Researcher: The target is a bacterial type II toxin-antitoxin system RelE/ParE family toxin.

Target sequence: MHSWTIEFVNSEAEAEFLALPADIKARLDRIILLIMEYGLERIGEPNIKHLRGKLWELRAHGRTGQARSIHATMTGRRIIILRSFIKKTAKTPERGITLALARLKKLEP

Starting minibinder sequence: MSERLKKLNDEPVDVKEEFYEKADKKLEDLLKEAKEKGEDSPENVKKIFREHGKKATKERNKILAKFLKKRRKIRAEEAAEQ

Modelled complex:
């Protein structure tokens, strides 16, 4: 397989992403496209932050706020969208990371 | 070389923002139509969100694949010119 694929871990993750403002969704998709083409290391901060293990956080600023999207990279060039949310504080809450990990574990029994 | 790729960095954002605006508008129209027909039960509203979401995601992924393919083609052409 030559190209990366993108999927949502479940319908809840899909709903979270689609509920983001249109300009933020477009900017997140731009970052995803660049990851698919160049790989995670070449993109770097401030657009992307490694959280732990397979988890990465994409960061986007839009006209109405800032958003975060937590993703996992999997074998076979797969990007799995685990959570998306509007950032209300300077730090990503640990609960958000915990939920993303729980969703990832359900995908990989 | 990099001018063609620079356009592709910005063009995807504009195209995808327009796509998402149209998708959001379509969802609004579906919900309004259901309400006008008296078909807006909690179960049906949830179904509308889910079905619209699946369709929007499928279209989104097609758009991303097209841009990825276009970027790859440009990079291959520019590499061949070296």
């Amino acid at each position: 397989m030559h190209s990366w694929t993108i999927e949502f871990v479940n319908s809840e993750a899909e709903a979270e992403f689609l509920a983001l403002p249109a300009d933020i969704k477009a900017r997140l998709d731009r970052i995803i496209l660049l990851i698919m083409e160049y790989g995670l290391e070449r993109i770097g901060e401030p657009n992307i932050k490694h959280l732990r293990g397979k988890l990465w956080e994409l960061r986007a600023h839009g006209r109405t706020g800032q958003a975060r999207s937590i993703h996992a990279t999997m074998t076979g060039r797969r990007i799995i969208i685990l959570r998306s949310f509007i950032k209300k504080t300077a730090k990503t809450p640990e609960r958000g990371i915990t939920l993303a990990l729980a969703r990832l574990k359900k995908l990989e029994p | 070389m990099s001018e063609r790729l620079k356009k592709l960095n910005d063009e995807p954002v504009d195209v995808k923002e327009e796509f998402y605006e149209k998708a959001d508008k379509k969802l609004e129209d579906l919900l309004k139509e259901a309400k006008e027909k008296g078909e807006d039960s909690p179960e049906n509203v949830k179904k509308i969100f889910r079905e619209h979401g699946k369709k929007a995601t499928k279209e989104r992924n097609k758009i991303l694949a097209k841009f990825l393919k276009k970027r790859r083609k440009i990079r291959a052409e520019e590499a061949a010119e070296q």

Modeller: All structures and effects discussed here come from structure prediction, so real binding may differ.

Researcher: What does R60->A do in the binder's second helix?

Modeller: It is predicted to be deleterious. Neither the start nor the mutant has a reliable placement on the target, so contacts cannot explain why. The start remains the incumbent.

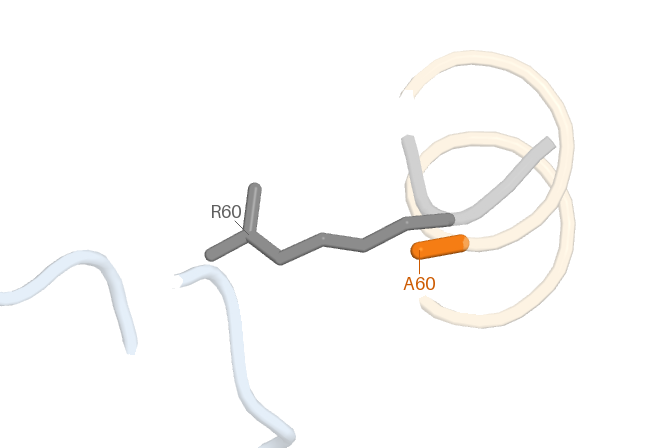
R60->A with the old side chain gray and the new one orange; target residues, otherwise blue, are too distant to appear. Each close-up shows one of several predicted models, with close polar atoms joined by dashes; the text counts only contacts that most of the models share.

Researcher: And Y20->K, in the first helix?

Modeller: Predicted affinity decreases. An aromatic ring gives way to a flexible positive chain, but the binding mode is uncertain with either. Y20 stays.

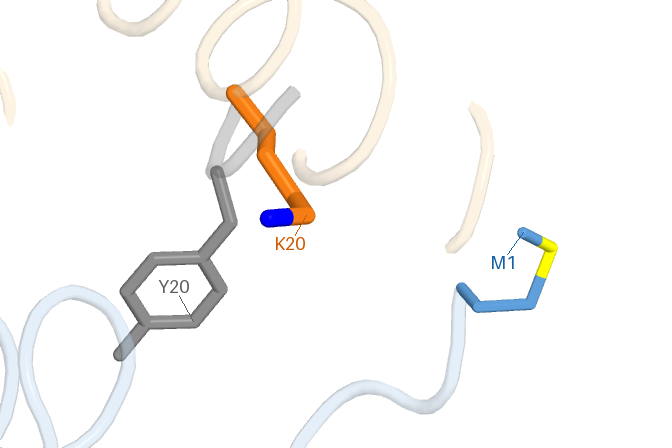
Y20->K, shown with target M1.

Researcher: What about P12->F in the same helix?

Modeller: The modelled interaction gets stronger, and this mutant becomes the incumbent. A defined pose emerges, with F12 against target D29, R30 and L33. The ring may add useful nonpolar surface, and removing proline may also steady the helix.

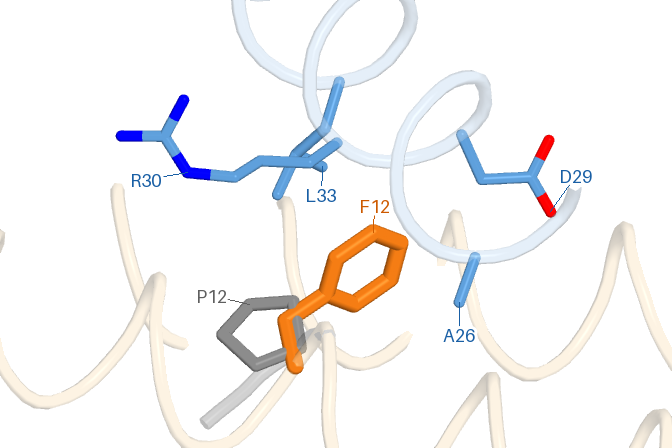
P12->F, shown with target A26, D29, R30 and L33.

Researcher: With F12 in place, how does R60->E fare?

Modeller: Predicted binding is much weaker, so R60 is kept. The arginine rests against target F17 and forms a salt bridge with target D29, whereas the mutant cannot be placed with confidence. Glutamate would face a like charge at D29, a plausible cause.

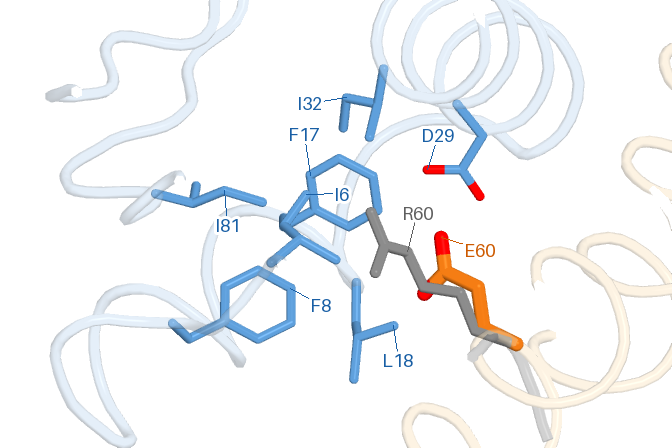
R60->E overlaid on the incumbent's pose, with target residues including F8, F17 and D29.

Researcher: What happens with E17->D on the binder?

Modeller: Predicted affinity decreases sharply, and the mutation is dropped. E17 lies against target A22's neighbour D23 and pairs with target R63. With aspartate, no dependable pose remains. The charge is the same, so the shorter reach or aspartate's poorer fit in helices may be responsible.

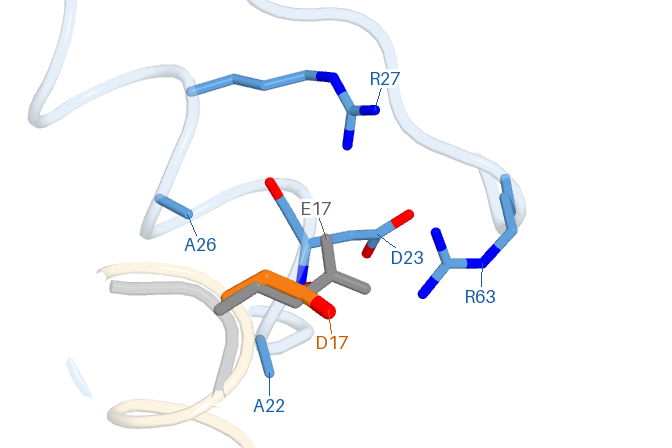
E17->D overlaid on the incumbent's pose, with target A22, D23 and R63.

Researcher: And F49->I, in the second helix?

Modeller: That is predicted to be strongly beneficial, making it the new incumbent. Neither side chain touches the target consistently, so the contacts don't account for the gain. Isoleucine might improve the binder's own packing.

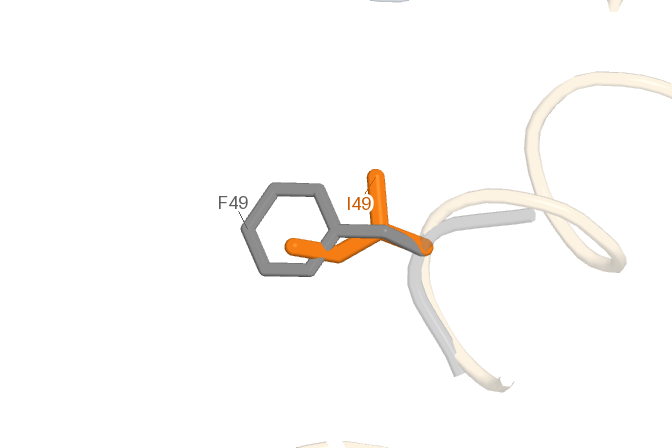
F49->I, with no target residue near enough to show.

Researcher: What comes of E17->A/R60->Q?

Modeller: The modelled interaction gets far weaker, and the incumbent stands. Binder E17 touches target A22 and D23 and bridges to R63, while binder R60 touches target F17 and bridges to D29. Both replacements are shorter and uncharged, and the pose becomes uncertain. Either could be responsible.

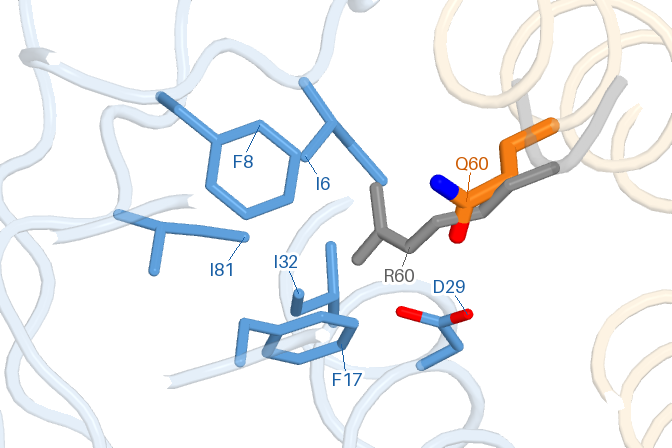
R60->Q from the double mutant, with target residues including F17 and D29.

Researcher: How about R60->F/L68->H?

Modeller: This pair is predicted to be strongly deleterious and is discarded. No reliable pose survives. Phenylalanine cannot pair with target D29, and histidine is more polar than L68, which sits on target L33 and M36 further along the second helix. Their effects can't be separated.

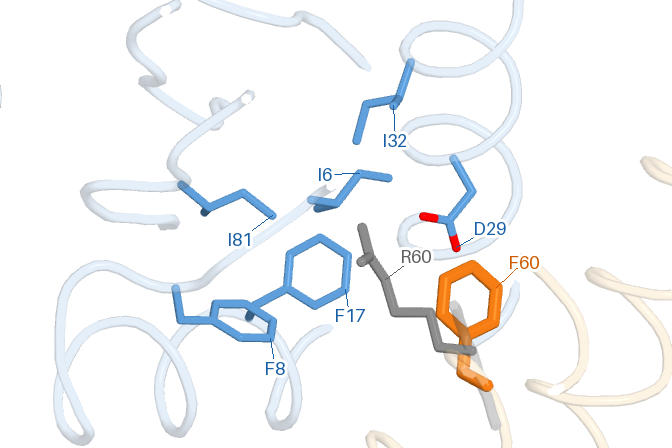
R60->F from the double mutant, with target residues including F8, F17 and D29.

Researcher: And R60->V alone?

Modeller: Predicted binding is far weaker, again without a trustworthy placement, so arginine stays. Valine brings no repelling charge, which suggests that the position needs arginine's length and positive tip to engage target D29.

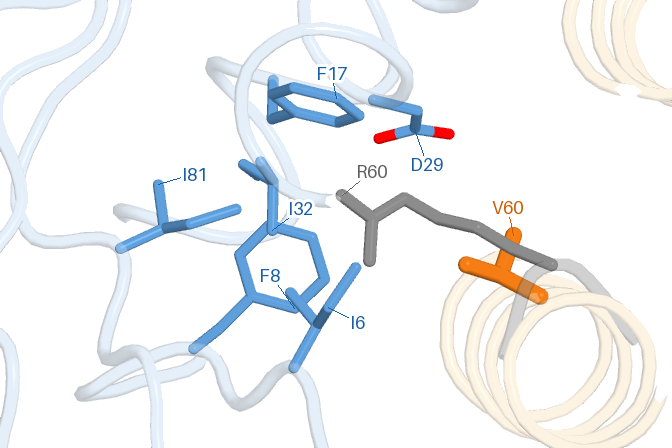
R60->V, with target residues including F17, D29 and I32.

Researcher: What does D10->E do in the first helix?

Modeller: It is predicted to be neutral. Neither acid makes a lasting target contact, so the extra length appears to offer nothing. The incumbent keeps D10.

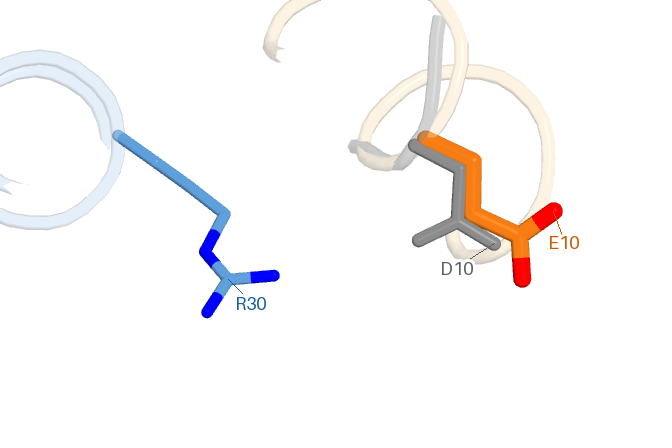
D10->E, shown with target R30.

Researcher: And R71->Y, toward the end of the second helix?

Modeller: Predicted affinity is about the same, and R71 is retained. Arginine leans on target L33 and hydrogen-bonds to target Y38. Tyrosine gives up that bond but lies against L33 and E37, so its ring may compensate through packing.

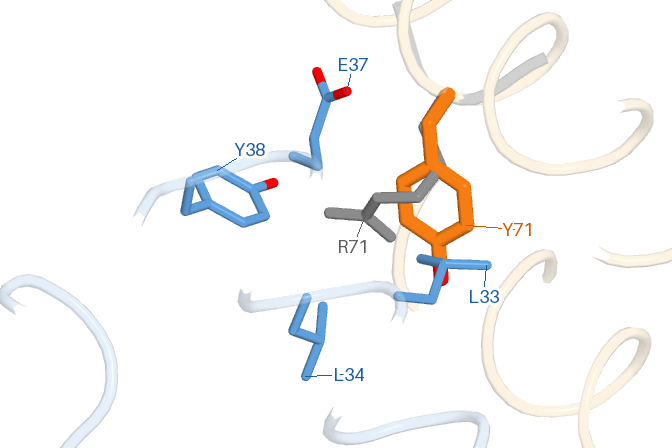
R71->Y, shown with target L33, L34, E37 and Y38.

Researcher: What is the effect of E17->P/E21->Q?

Modeller: Predicted affinity decreases greatly, and neither mutation is carried forward. The pose is no longer well defined. Proline cannot make E17's salt bridge to target R63 and may distort the first helix. Binder E21 only grazes target A22 and R63, so proline is the likelier cause, though it isn't isolated.

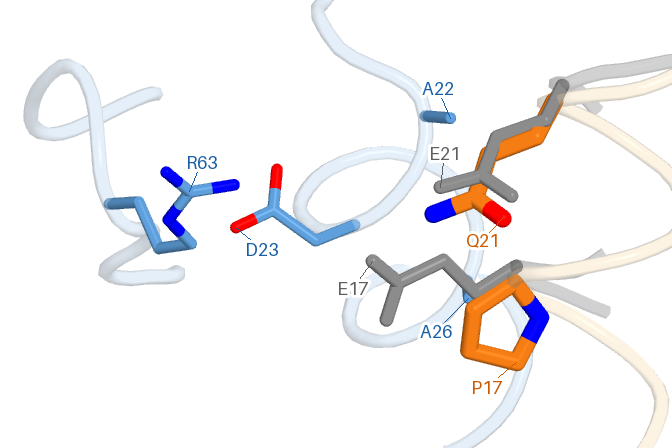
E17->P/E21->Q, shown with target A22, D23, A26 and R63.

Researcher: And N61->H/R71->Q?

Modeller: The modelled interaction gets much weaker, leaving the incumbent in place. Binder position 61 just brushes target I6 with either residue. Q71 touches target E37 but loses the L33 packing and the Y38 hydrogen bond. Since tyrosine keeps L33 and is tolerated, that packing may matter, although H61 could contribute to the drop.

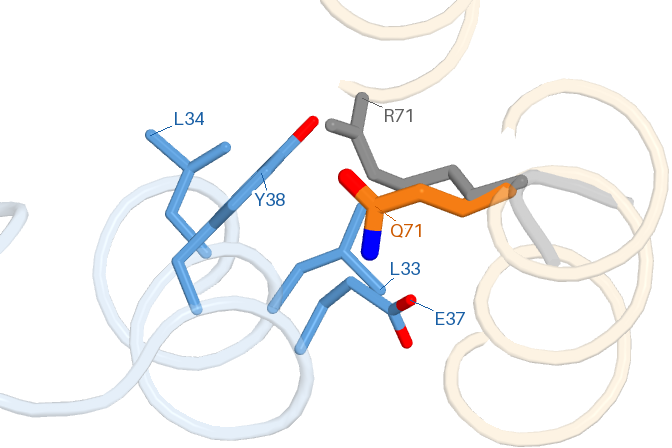
R71->Q from the double mutant, with target L33, L34, E37 and Y38.

Researcher: How does E11->L/K16->A turn out?

Modeller: Predicted binding is stronger, and this becomes the incumbent. Both sit in the first helix, where position 11 has no persistent target contact before or after. A16 keeps the contact with target A26 but gives up lysine's packing and salt bridge with target D29. Meanwhile binder R60 shifts its packing from target F17 to D29. Alanine may leave R60 more room, or both mutations may favor the helix; neither can be credited alone.

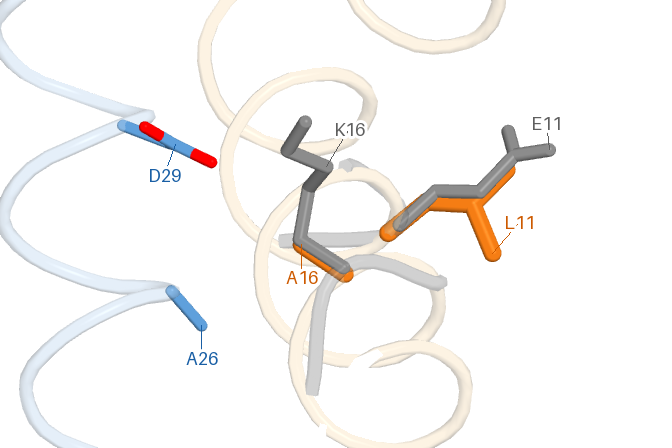
E11->L/K16->A, shown with target A26 and D29.

Researcher: What about N9->D/L68->F?

Modeller: The modelled interaction is essentially unchanged, so the pair isn't adopted. Binder N9 skims target R30 and L34, while D9 packs against R30 and forms a salt bridge with it. F68 keeps leucine's contacts with target L33, M36 and E37 and adds S3. Binder L64 gains target M36, while binder R71 stops packing against E37. The added contacts bring no net predicted gain.

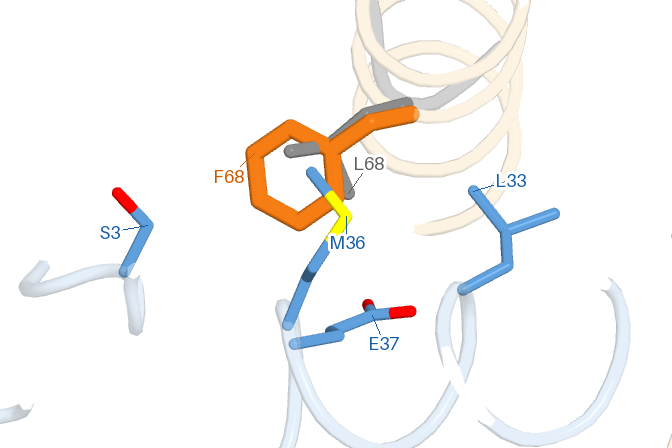
L68->F from the double mutant, with target S3, L33, M36 and E37.

Researcher: And F12->A?

Modeller: That is predicted to be neutral, and F12 stays. The ring's packing against target D29, R30 and L33 shrinks to a faint touch on L33, while binder L64 moves from target L33 to D29 and M36. The ring seems dispensable in this background, so the earlier gain may have come largely from removing proline.

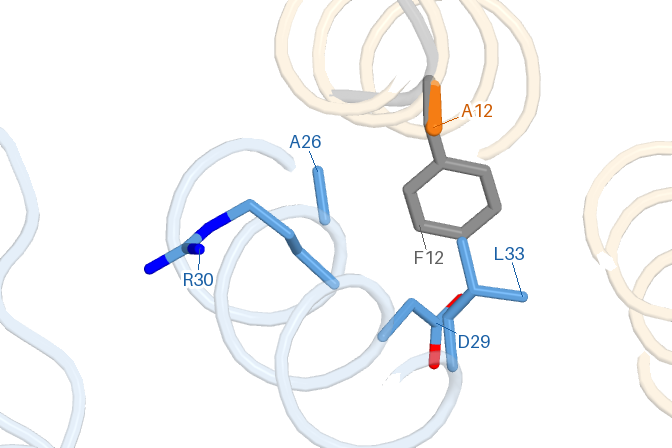
F12->A, shown with target A26, D29, R30 and L33.

Researcher: What does E17->Y do?

Modeller: Predicted binding hardly changes, and the incumbent keeps E17. Tyrosine still covers target A22 and D23 but has no salt bridge to R63, and binder L64 picks up target M36. Given the result with aspartate, enough reach to pack here may matter more than negative charge.

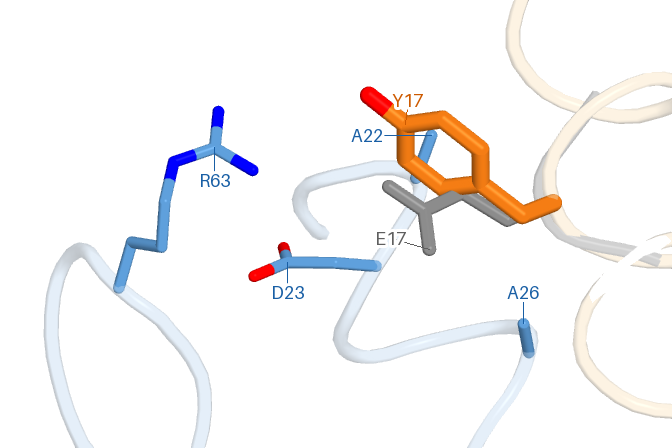
E17->Y, shown with target A22, D23, A26 and R63.

Researcher: Which design is best overall?

Modeller: The one carrying E11->L/P12->F/K16->A/F49->I. Its predicted binding is far stronger than the start's, and its interface is modelled with confidence.

Its sequence is: MSERLKKLNDLFVDVAEEFYEKADKKLEDLLKEAKEKGEDSPENVKKIIREHGKKATKERNKILAKFLKKRRKIRAEEAAEQ

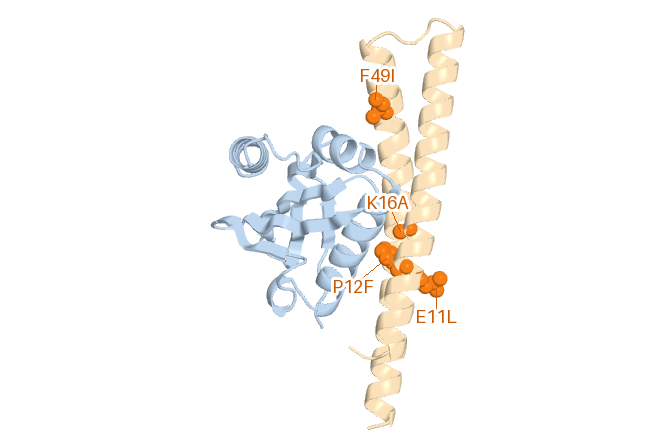
The whole complex, with the target pale blue, the binder pale orange and side chains that differ from the start as orange spheres.

Researcher: So what does this target want from a binder?

Modeller: The predictions favor two helices gripping the target's helical stretch from A22 to Y38. The clearest preference is for binder R60, paired with target D29. On the first helix, they favor a long or large side chain at 17 against target A22 and D23, and Y20, which covers A22, K25 and A26 and hydrogen-bonds to D29. Position 12 accepts phenylalanine or alanine, and a small residue suits 16, at least alongside L11.

On the second helix, nonpolar L64, F67 and L68 gather around target L33, and position 71 does equally well with arginine or tyrosine, both of which reach L33. Binder D24 and R75 pair with target K25 and E37, and binder T57 hydrogen-bonds to target E14, though none of these is probed by a mutation. Away from the interface, isoleucine is favored over phenylalanine at 49.

The predictions argue against proline in the first helix, aspartate at 17, lysine at 20, and acidic or small nonpolar residues at 60. They also caution against judging by contacts alone, since an added salt bridge can accompany no predicted gain and a lost one can accompany an improvement.